The starting nanobody covered a mostly nonpolar patch on a YlxR family protein from Streptomyces, where prolines, leucines and a valine lay beside a histidine and an aspartate.

Target sequence: MSGRTRVQACPERTCIGCRQRSARDDLLRAVVIEGRCVPDPRGTLPGRGAYVHPVPACYELAVRRRAFPRAYRTQGPLDTGELARLIGRAEAQETHQT

Starting nanobody: QVQLQESGGGLVQAGGSLRLSCAASGSIGRIIGMGWYRQAPGKEREFVATIFPSGQTFYADSVKGRFTISRDNAKNTVYLQMNSLKPEDTAVYYCAVLLRGYGEGGLWYWYWGQGTQVTVSS

Here is the predicted structure of the unmutated complex.
């Protein structure tokens, strides 16, 4: 039986906005699908993931620093609108309240 | 089904302090982060502060250095200590939680309470 398993208790990733190492569970994963930056909150979508705190400050930093194209190593235009809507002024959804 | 109970709002003179509280109950296992948004009359709701389970915090630029967010994990309660208050801080303050959704691939969304009025007089 292995002695310690605690190295896996709190995996960390770097937020591409603020560039701080943070608990993975604090971060939203997103991947690129057909030129769109798609939120991957369950972490199940294939491909290279980028991680960002789901708060406006980190999203805006990532956009301003062009961190999304760099993280995905993509040359074409990249639509981050889905991510912005999730992070921005999201409202309670009735289907999720029941 | 998360329930949020905000408290601590009120009237305070400019330069004063106020502490808001928000207790979460119900399906609290869905909560990814806790925080505060605010809405002044005639304006859009805006982000104020968020705290994550790791203890990491984020603030809007307009409140940095004056507001402090904290949490009590045992009570599932988030606090907002507001110091050096200004008339432009007058707003309804909403406790907000970032929830993991069960439908549509578990997409995250913000859910907020009824709000508590904060009024800062000059």

Residues were numbered sequentially along each chain, without an antibody scheme. All structures and binding outcomes were computed, and none was measured. Each round edited the parent sequence, the best nanobody up to that point. Edited residues always belonged to the nanobody, and the partners they touched to the target.

Round 1 combined Thr50Arg and Phe52Tyr in CDR2 with Gly103Ser in CDR3. Thr50 had rested on the target's Val55, and Phe52 on Asp26, His53, Pro54 and Val55, while Gly103 had no steady partner. Predicted binding was reduced, and the variant could not be placed reliably. Added charge and polarity may have suited the nonpolar Pro54 and Val55 poorly, though the edits were not separated.

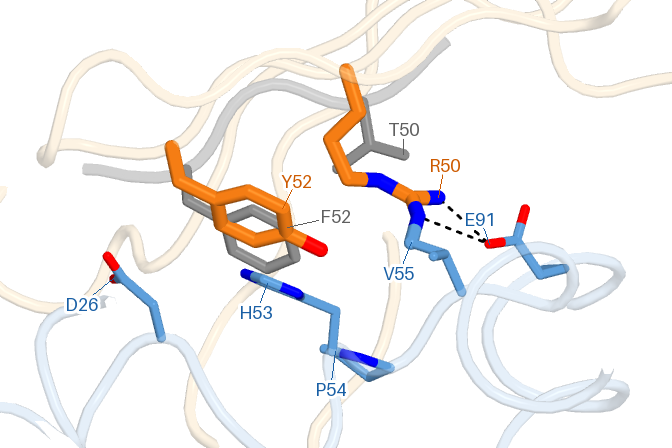
Phe52Tyr and Thr50Arg near the target's Asp26, His53, Pro54 and Val55, with old side chains gray, new ones orange and target residues blue. The close-ups each come from a single predicted structure, whose polar contacts are dashed; the discussion ignores those that don't recur across predictions.

Round 2 made Gly103Asp and Trp110Val in CDR3. Gly103 had no lasting contact, and Trp110 only grazed the target's Pro54, Leu86, Ile87 and Gly88. The variant ranked lower. With no dependable pose, the cause stayed unclear.

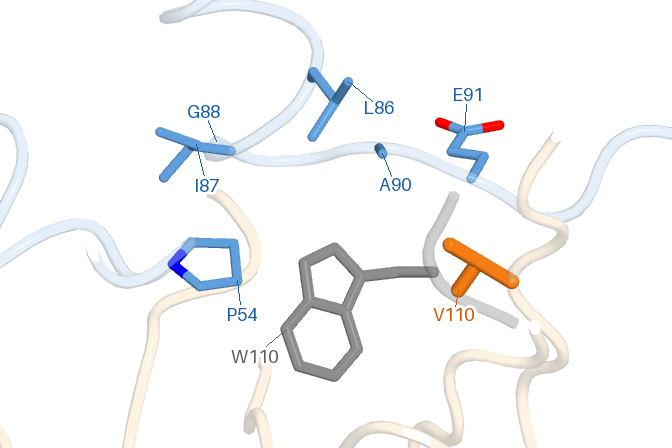
Trp110Val, overlaid on the parent's pose, near the target's Pro54, Leu86, Ile87 and Gly88.

Round 3 tested Phe52Arg alone, replacing the ring that lay against the target's Asp26, His53, Pro54 and Val55. Predicted affinity fell, and no convincing complex emerged. Arginine could in principle pair with Asp26, but the position probably needed a nonpolar side chain over Pro54.

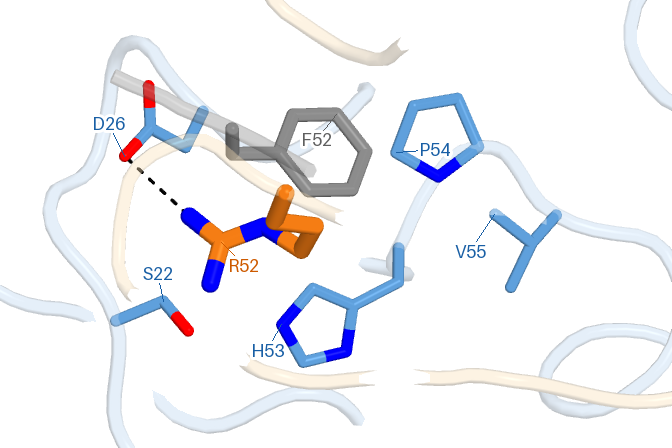
Phe52Arg beside the target's Asp26, His53, Pro54 and Val55.

Round 4 brought together Ile32Phe in CDR1, Phe52Leu and Trp108Leu in CDR3. Ile32 had just brushed the target's Asp25, Phe52 covered Asp26 and His53 through Val55, and Trp108 lay on Leu27, Leu28, Pro41 and Pro54. The modelled interaction got much stronger, and this became the parent sequence.

In a shifted pose, Phe32 met Leu28 and Pro41, Leu52 kept Asp26, His53 and Pro54, and Leu108 touched Leu28, Pro41 and Leu86. The nanobody's Arg30 gained a salt bridge to Asp25, its Pro53 settled against Asp26, and its Ser54 added a backbone hydrogen bond to Asp26. Redistributing nonpolar bulk may have seated the loops closer to these aspartates, but no single edit could take the credit.

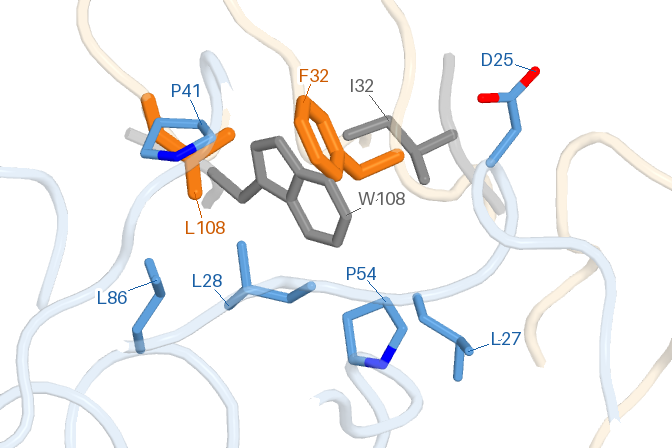
Trp108Leu and Ile32Phe among the target's Asp25, Leu27, Leu28, Pro41, Pro54 and Leu86.

Round 5 made Trp110Val by itself. Trp110 now formed a hydrogen bond to the backbone of the target's Leu86. The variant was far inferior by the score and had no trustworthy pose. Valine lacks both the indole NH and the broad ring, so either loss could have mattered.

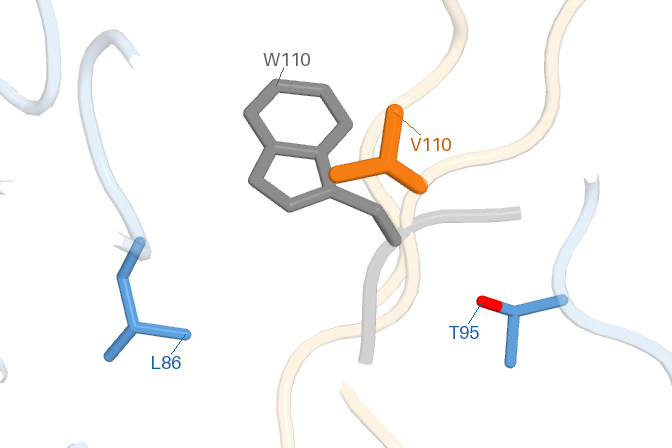
Trp110Val near the target's Leu86 and Thr95.

Round 6 paired Phe58Leu in CDR2 with Tyr109Leu in CDR3. Phe58 had spanned the target's His53, Val55 and Cys58, and Tyr109 leaned on His96. Predicted binding was sharply reduced. As the pose moved, Leu58 kept only His53, Leu109 skimmed Arg89 and Glu91, and the nanobody's Phe32 and Arg100 left Pro41 and Arg42 respectively. Leucine was probably too small to replace one or both rings.

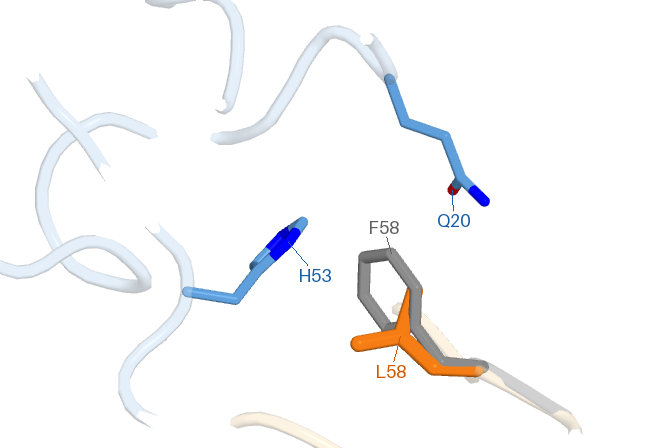
Phe58Leu, with the parent overlaid on the new pose, near the target's Gln20 and His53.

Round 7 introduced Ser54Leu in CDR2 and Leu98Phe in CDR3. Ser54 had hydrogen-bonded to the target's Asp26 through both side chain and backbone, and Leu98 touched Leu86. Predicted affinity fell steeply, with no reliable placement. Loss of the serine hydroxyl or crowding by the new ring could have been responsible.

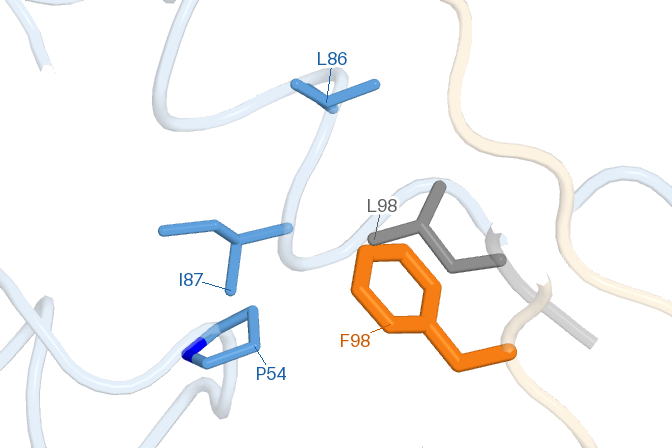
Leu98Phe near the target's Pro54, Leu86 and Ile87.

Round 8 tested Thr50Ile, where threonine had rested on the target's Val55. The variant ranked higher and became the parent sequence. Ile50 touched Pro54 and Val55 only lightly, and the nanobody's Tyr109 lost His96, so the contacts did not explain the gain. Removing a hydroxyl beside a nonpolar surface may have helped.

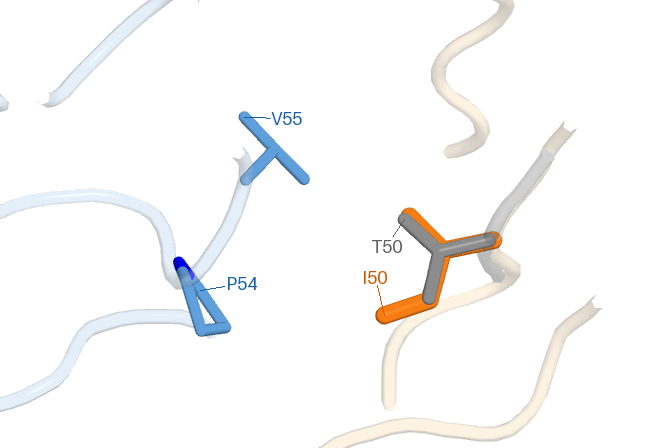
Thr50Ile beside the target's Pro54 and Val55.

Round 9 combined Ser54Glu, Phe58Leu and Leu98Met. Ser54 had bonded to the target's Asp26, Phe58 covered His53, Val55 and Cys58, and Leu98 now sat on Pro54. The modelled interaction got much weaker. In an altered pose, Glu54 lay near Glu12 and Asp26, Leu58 slid to Ala57 and Leu61, and Met98 hardly reached Val55. The nanobody's Arg30 also lost Asp25. Repulsion between acidic side chains plausibly contributed.

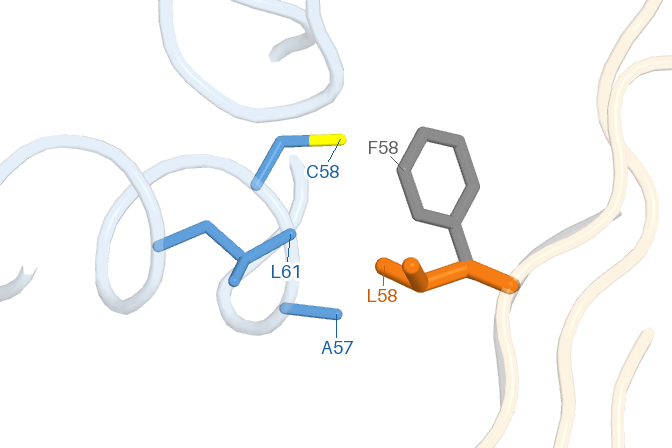
Phe58Leu, with the parent overlaid on the new pose, near the target's Ala57, Cys58 and Leu61.

Round 10 made Ser54Ile, Gly105Glu in CDR3 and Leu108Asn. Ser54 had held the target's Asp26, Gly105 grazed Arg42, and Leu108 nestled against Leu28, Pro41 and Leu86. This variant ranked far lower. Ile54 touched Ala23, Asp25 and Asp26 but kept only the backbone hydrogen bond. Glu105 found no steady partner, Asn108 retained just Leu86, and the nanobody's Arg30 let go of Asp25. A nonpolar residue facing aspartates and a polar one facing leucines were both likely mismatches.

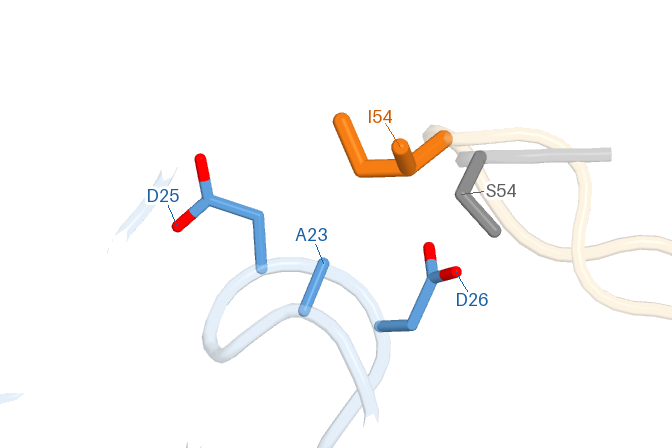
Ser54Ile next to the target's Ala23, Asp25 and Asp26.

Round 11 joined Phe58Leu with Gly105Asp. Phe58 had lain across the target's His53, Val55 and Cys58, with Gly105 at the fringe of Arg42. Predicted binding was greatly reduced. Leu58 held only His53, Asp105 made no salt bridge to Arg42, and the shifted pose broke the link from the nanobody's Arg30 to Asp25. Phe58Leu had now accompanied several large losses, suggesting that the ring mattered, although it was never changed alone.

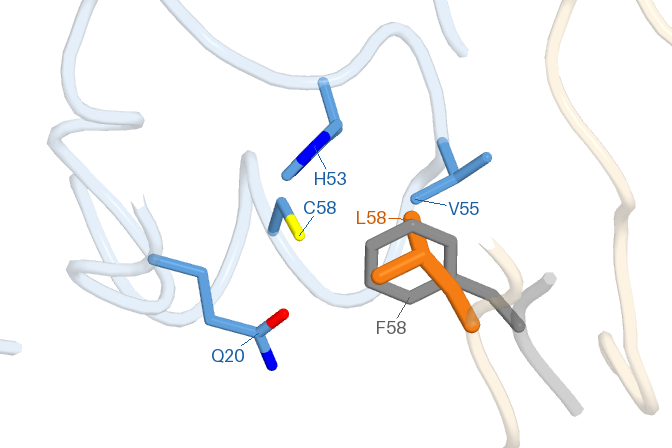
Phe58Leu near the target's Gln20, His53, Val55 and Cys58.

Round 12 tried Phe32Leu and Leu108Glu. Both old residues had touched the target's Pro41, and Leu108 also met Leu28 and Leu86. Predicted affinity fell. The pose changed, with Leu32 moving to Asp26 and Pro54 and Glu108 making no lasting contact. Burying a carboxylate among leucines is costly, which may explain why it stayed clear.

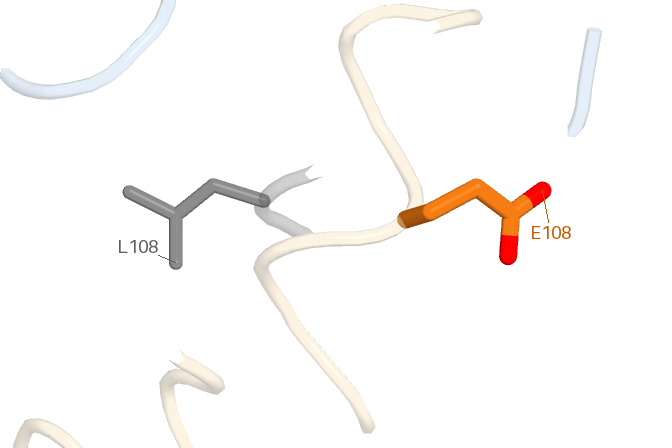
Leu108Glu, with the parent overlaid on the new pose and no target residue close enough to draw.

Round 13 combined Gln56Ser in CDR2 with Gly105Pro. Gln56 had hydrogen-bonded to the target's Ser22 and His53, while Gly105 only brushed Arg42. The variant was superior by the score and became the parent sequence. In an adjusted pose, Ser56 hydrogen-bonded to Asp26 and Pro105 pressed against Arg42. Another hydroxyl at the aspartate, a stiffer CDR3 or both could have accounted for the gain.

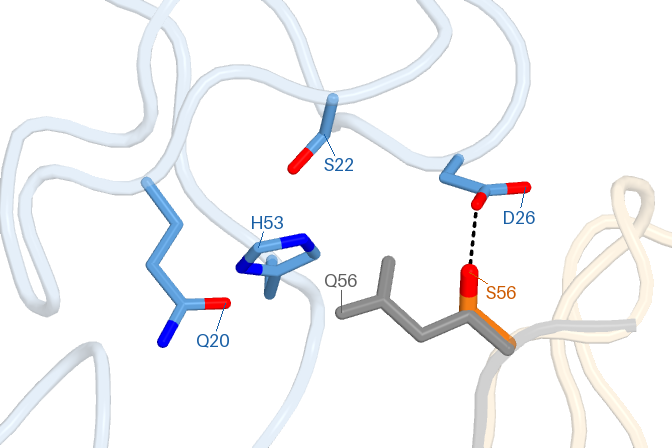
Gln56Ser among the target's Gln20, Ser22, Asp26 and His53.

Round 14 tested Trp110Leu alone. The tryptophan had lain against the target's Leu86 and hydrogen-bonded to its backbone. The modelled interaction weakened greatly. Leu110 touched Ala90 instead, and as the pose shifted the nanobody's Arg30 lost Asp25 and its Phe32 left Pro41. Together with the valine result, this suggested that a smaller nonpolar residue could not stand in for the indole.

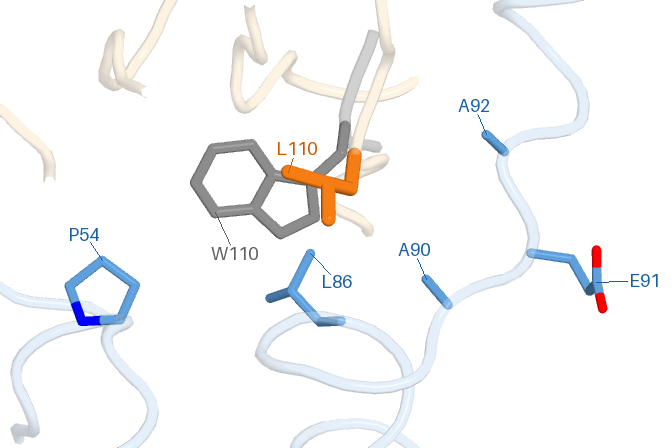
Trp110Leu near the target's Pro54, Leu86, Ala90 and Glu91.

Round 15 made Arg30Leu in CDR1, Pro53Tyr in CDR2 and Arg100Gln in CDR3. Arg30 had bound the target's Asp25 through a salt bridge and a hydrogen bond to its backbone. Pro53 touched Asp25 and Asp26, and Arg100 lay on Pro41 and Arg42 despite the like charge. Predicted affinity dropped sharply. In the new pose, Tyr53 touched Asp25 and made a backbone hydrogen bond to Asp26, but Leu30 and Gln100 had no steady partners. Losing the salt bridge was one likely cost.

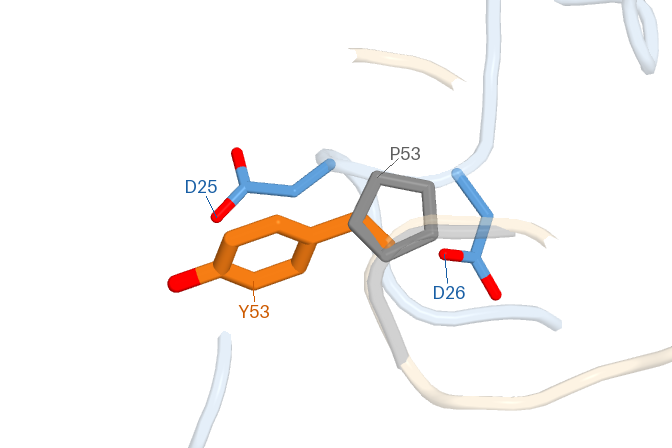
Pro53Tyr beside the target's Asp25 and Asp26.

Round 16 paired Gly33Ser in CDR1 with Leu107Val in CDR3. Gly33 had no stable contact, and Leu107 lightly touched the target's Pro41 and Glu82. The variant ranked much lower. Ser33 remained without a partner and Val107 grazed Pro41, which explained little. The pose moved, with the nanobody's Pro53 leaving Asp25 and its Leu98 leaving Pro54, so altered loop shape was a possible cause.

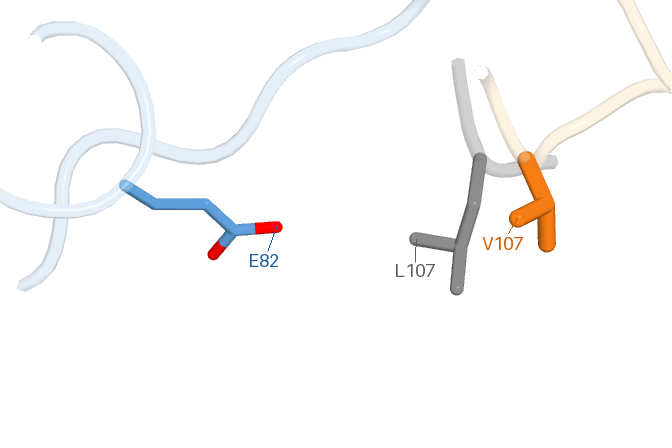
Leu107Val near the target's Glu82.

The best design overall was the round 13 sequence, carrying Ile32Phe, Thr50Ile, Phe52Leu, Gln56Ser, Gly105Pro and Trp108Leu. It ranked far higher than the start, and its interface was predicted with confidence.

Final nanobody: QVQLQESGGGLVQAGGSLRLSCAASGSIGRIFGMGWYRQAPGKEREFVAIILPSGSTFYADSVKGRFTISRDNAKNTVYLQMNSLKPEDTAVYYCAVLLRGYGEPGLLYWYWGQGTQVTVSS

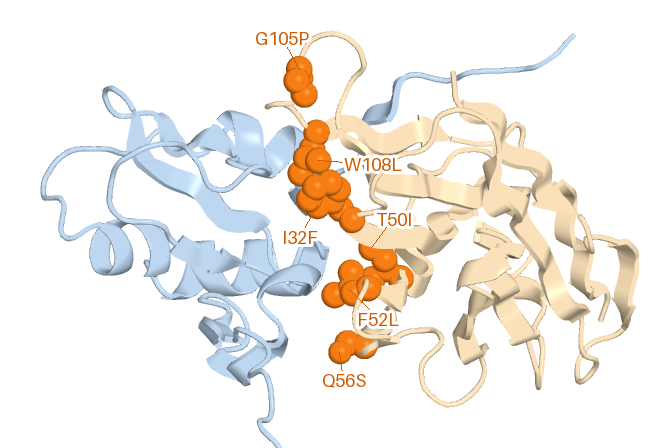
The whole final complex, with the target pale blue, the nanobody pale orange and side chains that differ from the start as orange spheres.

The predictions favored a binder that answered the target's Asp25 and Asp26 with a positive charge and small hydrogen-bond donors, here Arg30, Ser54 and Ser56. Over the target's His53 to Pro56 they favored nonpolar side chains, with Phe47, Leu52, Phe58 and Leu98 in contact and Ile50 nearby. The binder's Phe32 and Leu108 shared the target's Pro41, Leu108 also reached Leu28 and Leu86, and Arg100 and Pro105 lay against Arg42. Trp110 supplied both a ring and a hydrogen bond at the target's Leu86.

Single edits argued most clearly for isoleucine over threonine at binder position 50, and against arginine at 52 or a smaller aliphatic residue at 110. Combined edits, with less certainty, disfavored acidic or bulky nonpolar residues at 54, leucine at 58, polar residues at 108, acids at 105 and removal of Arg30.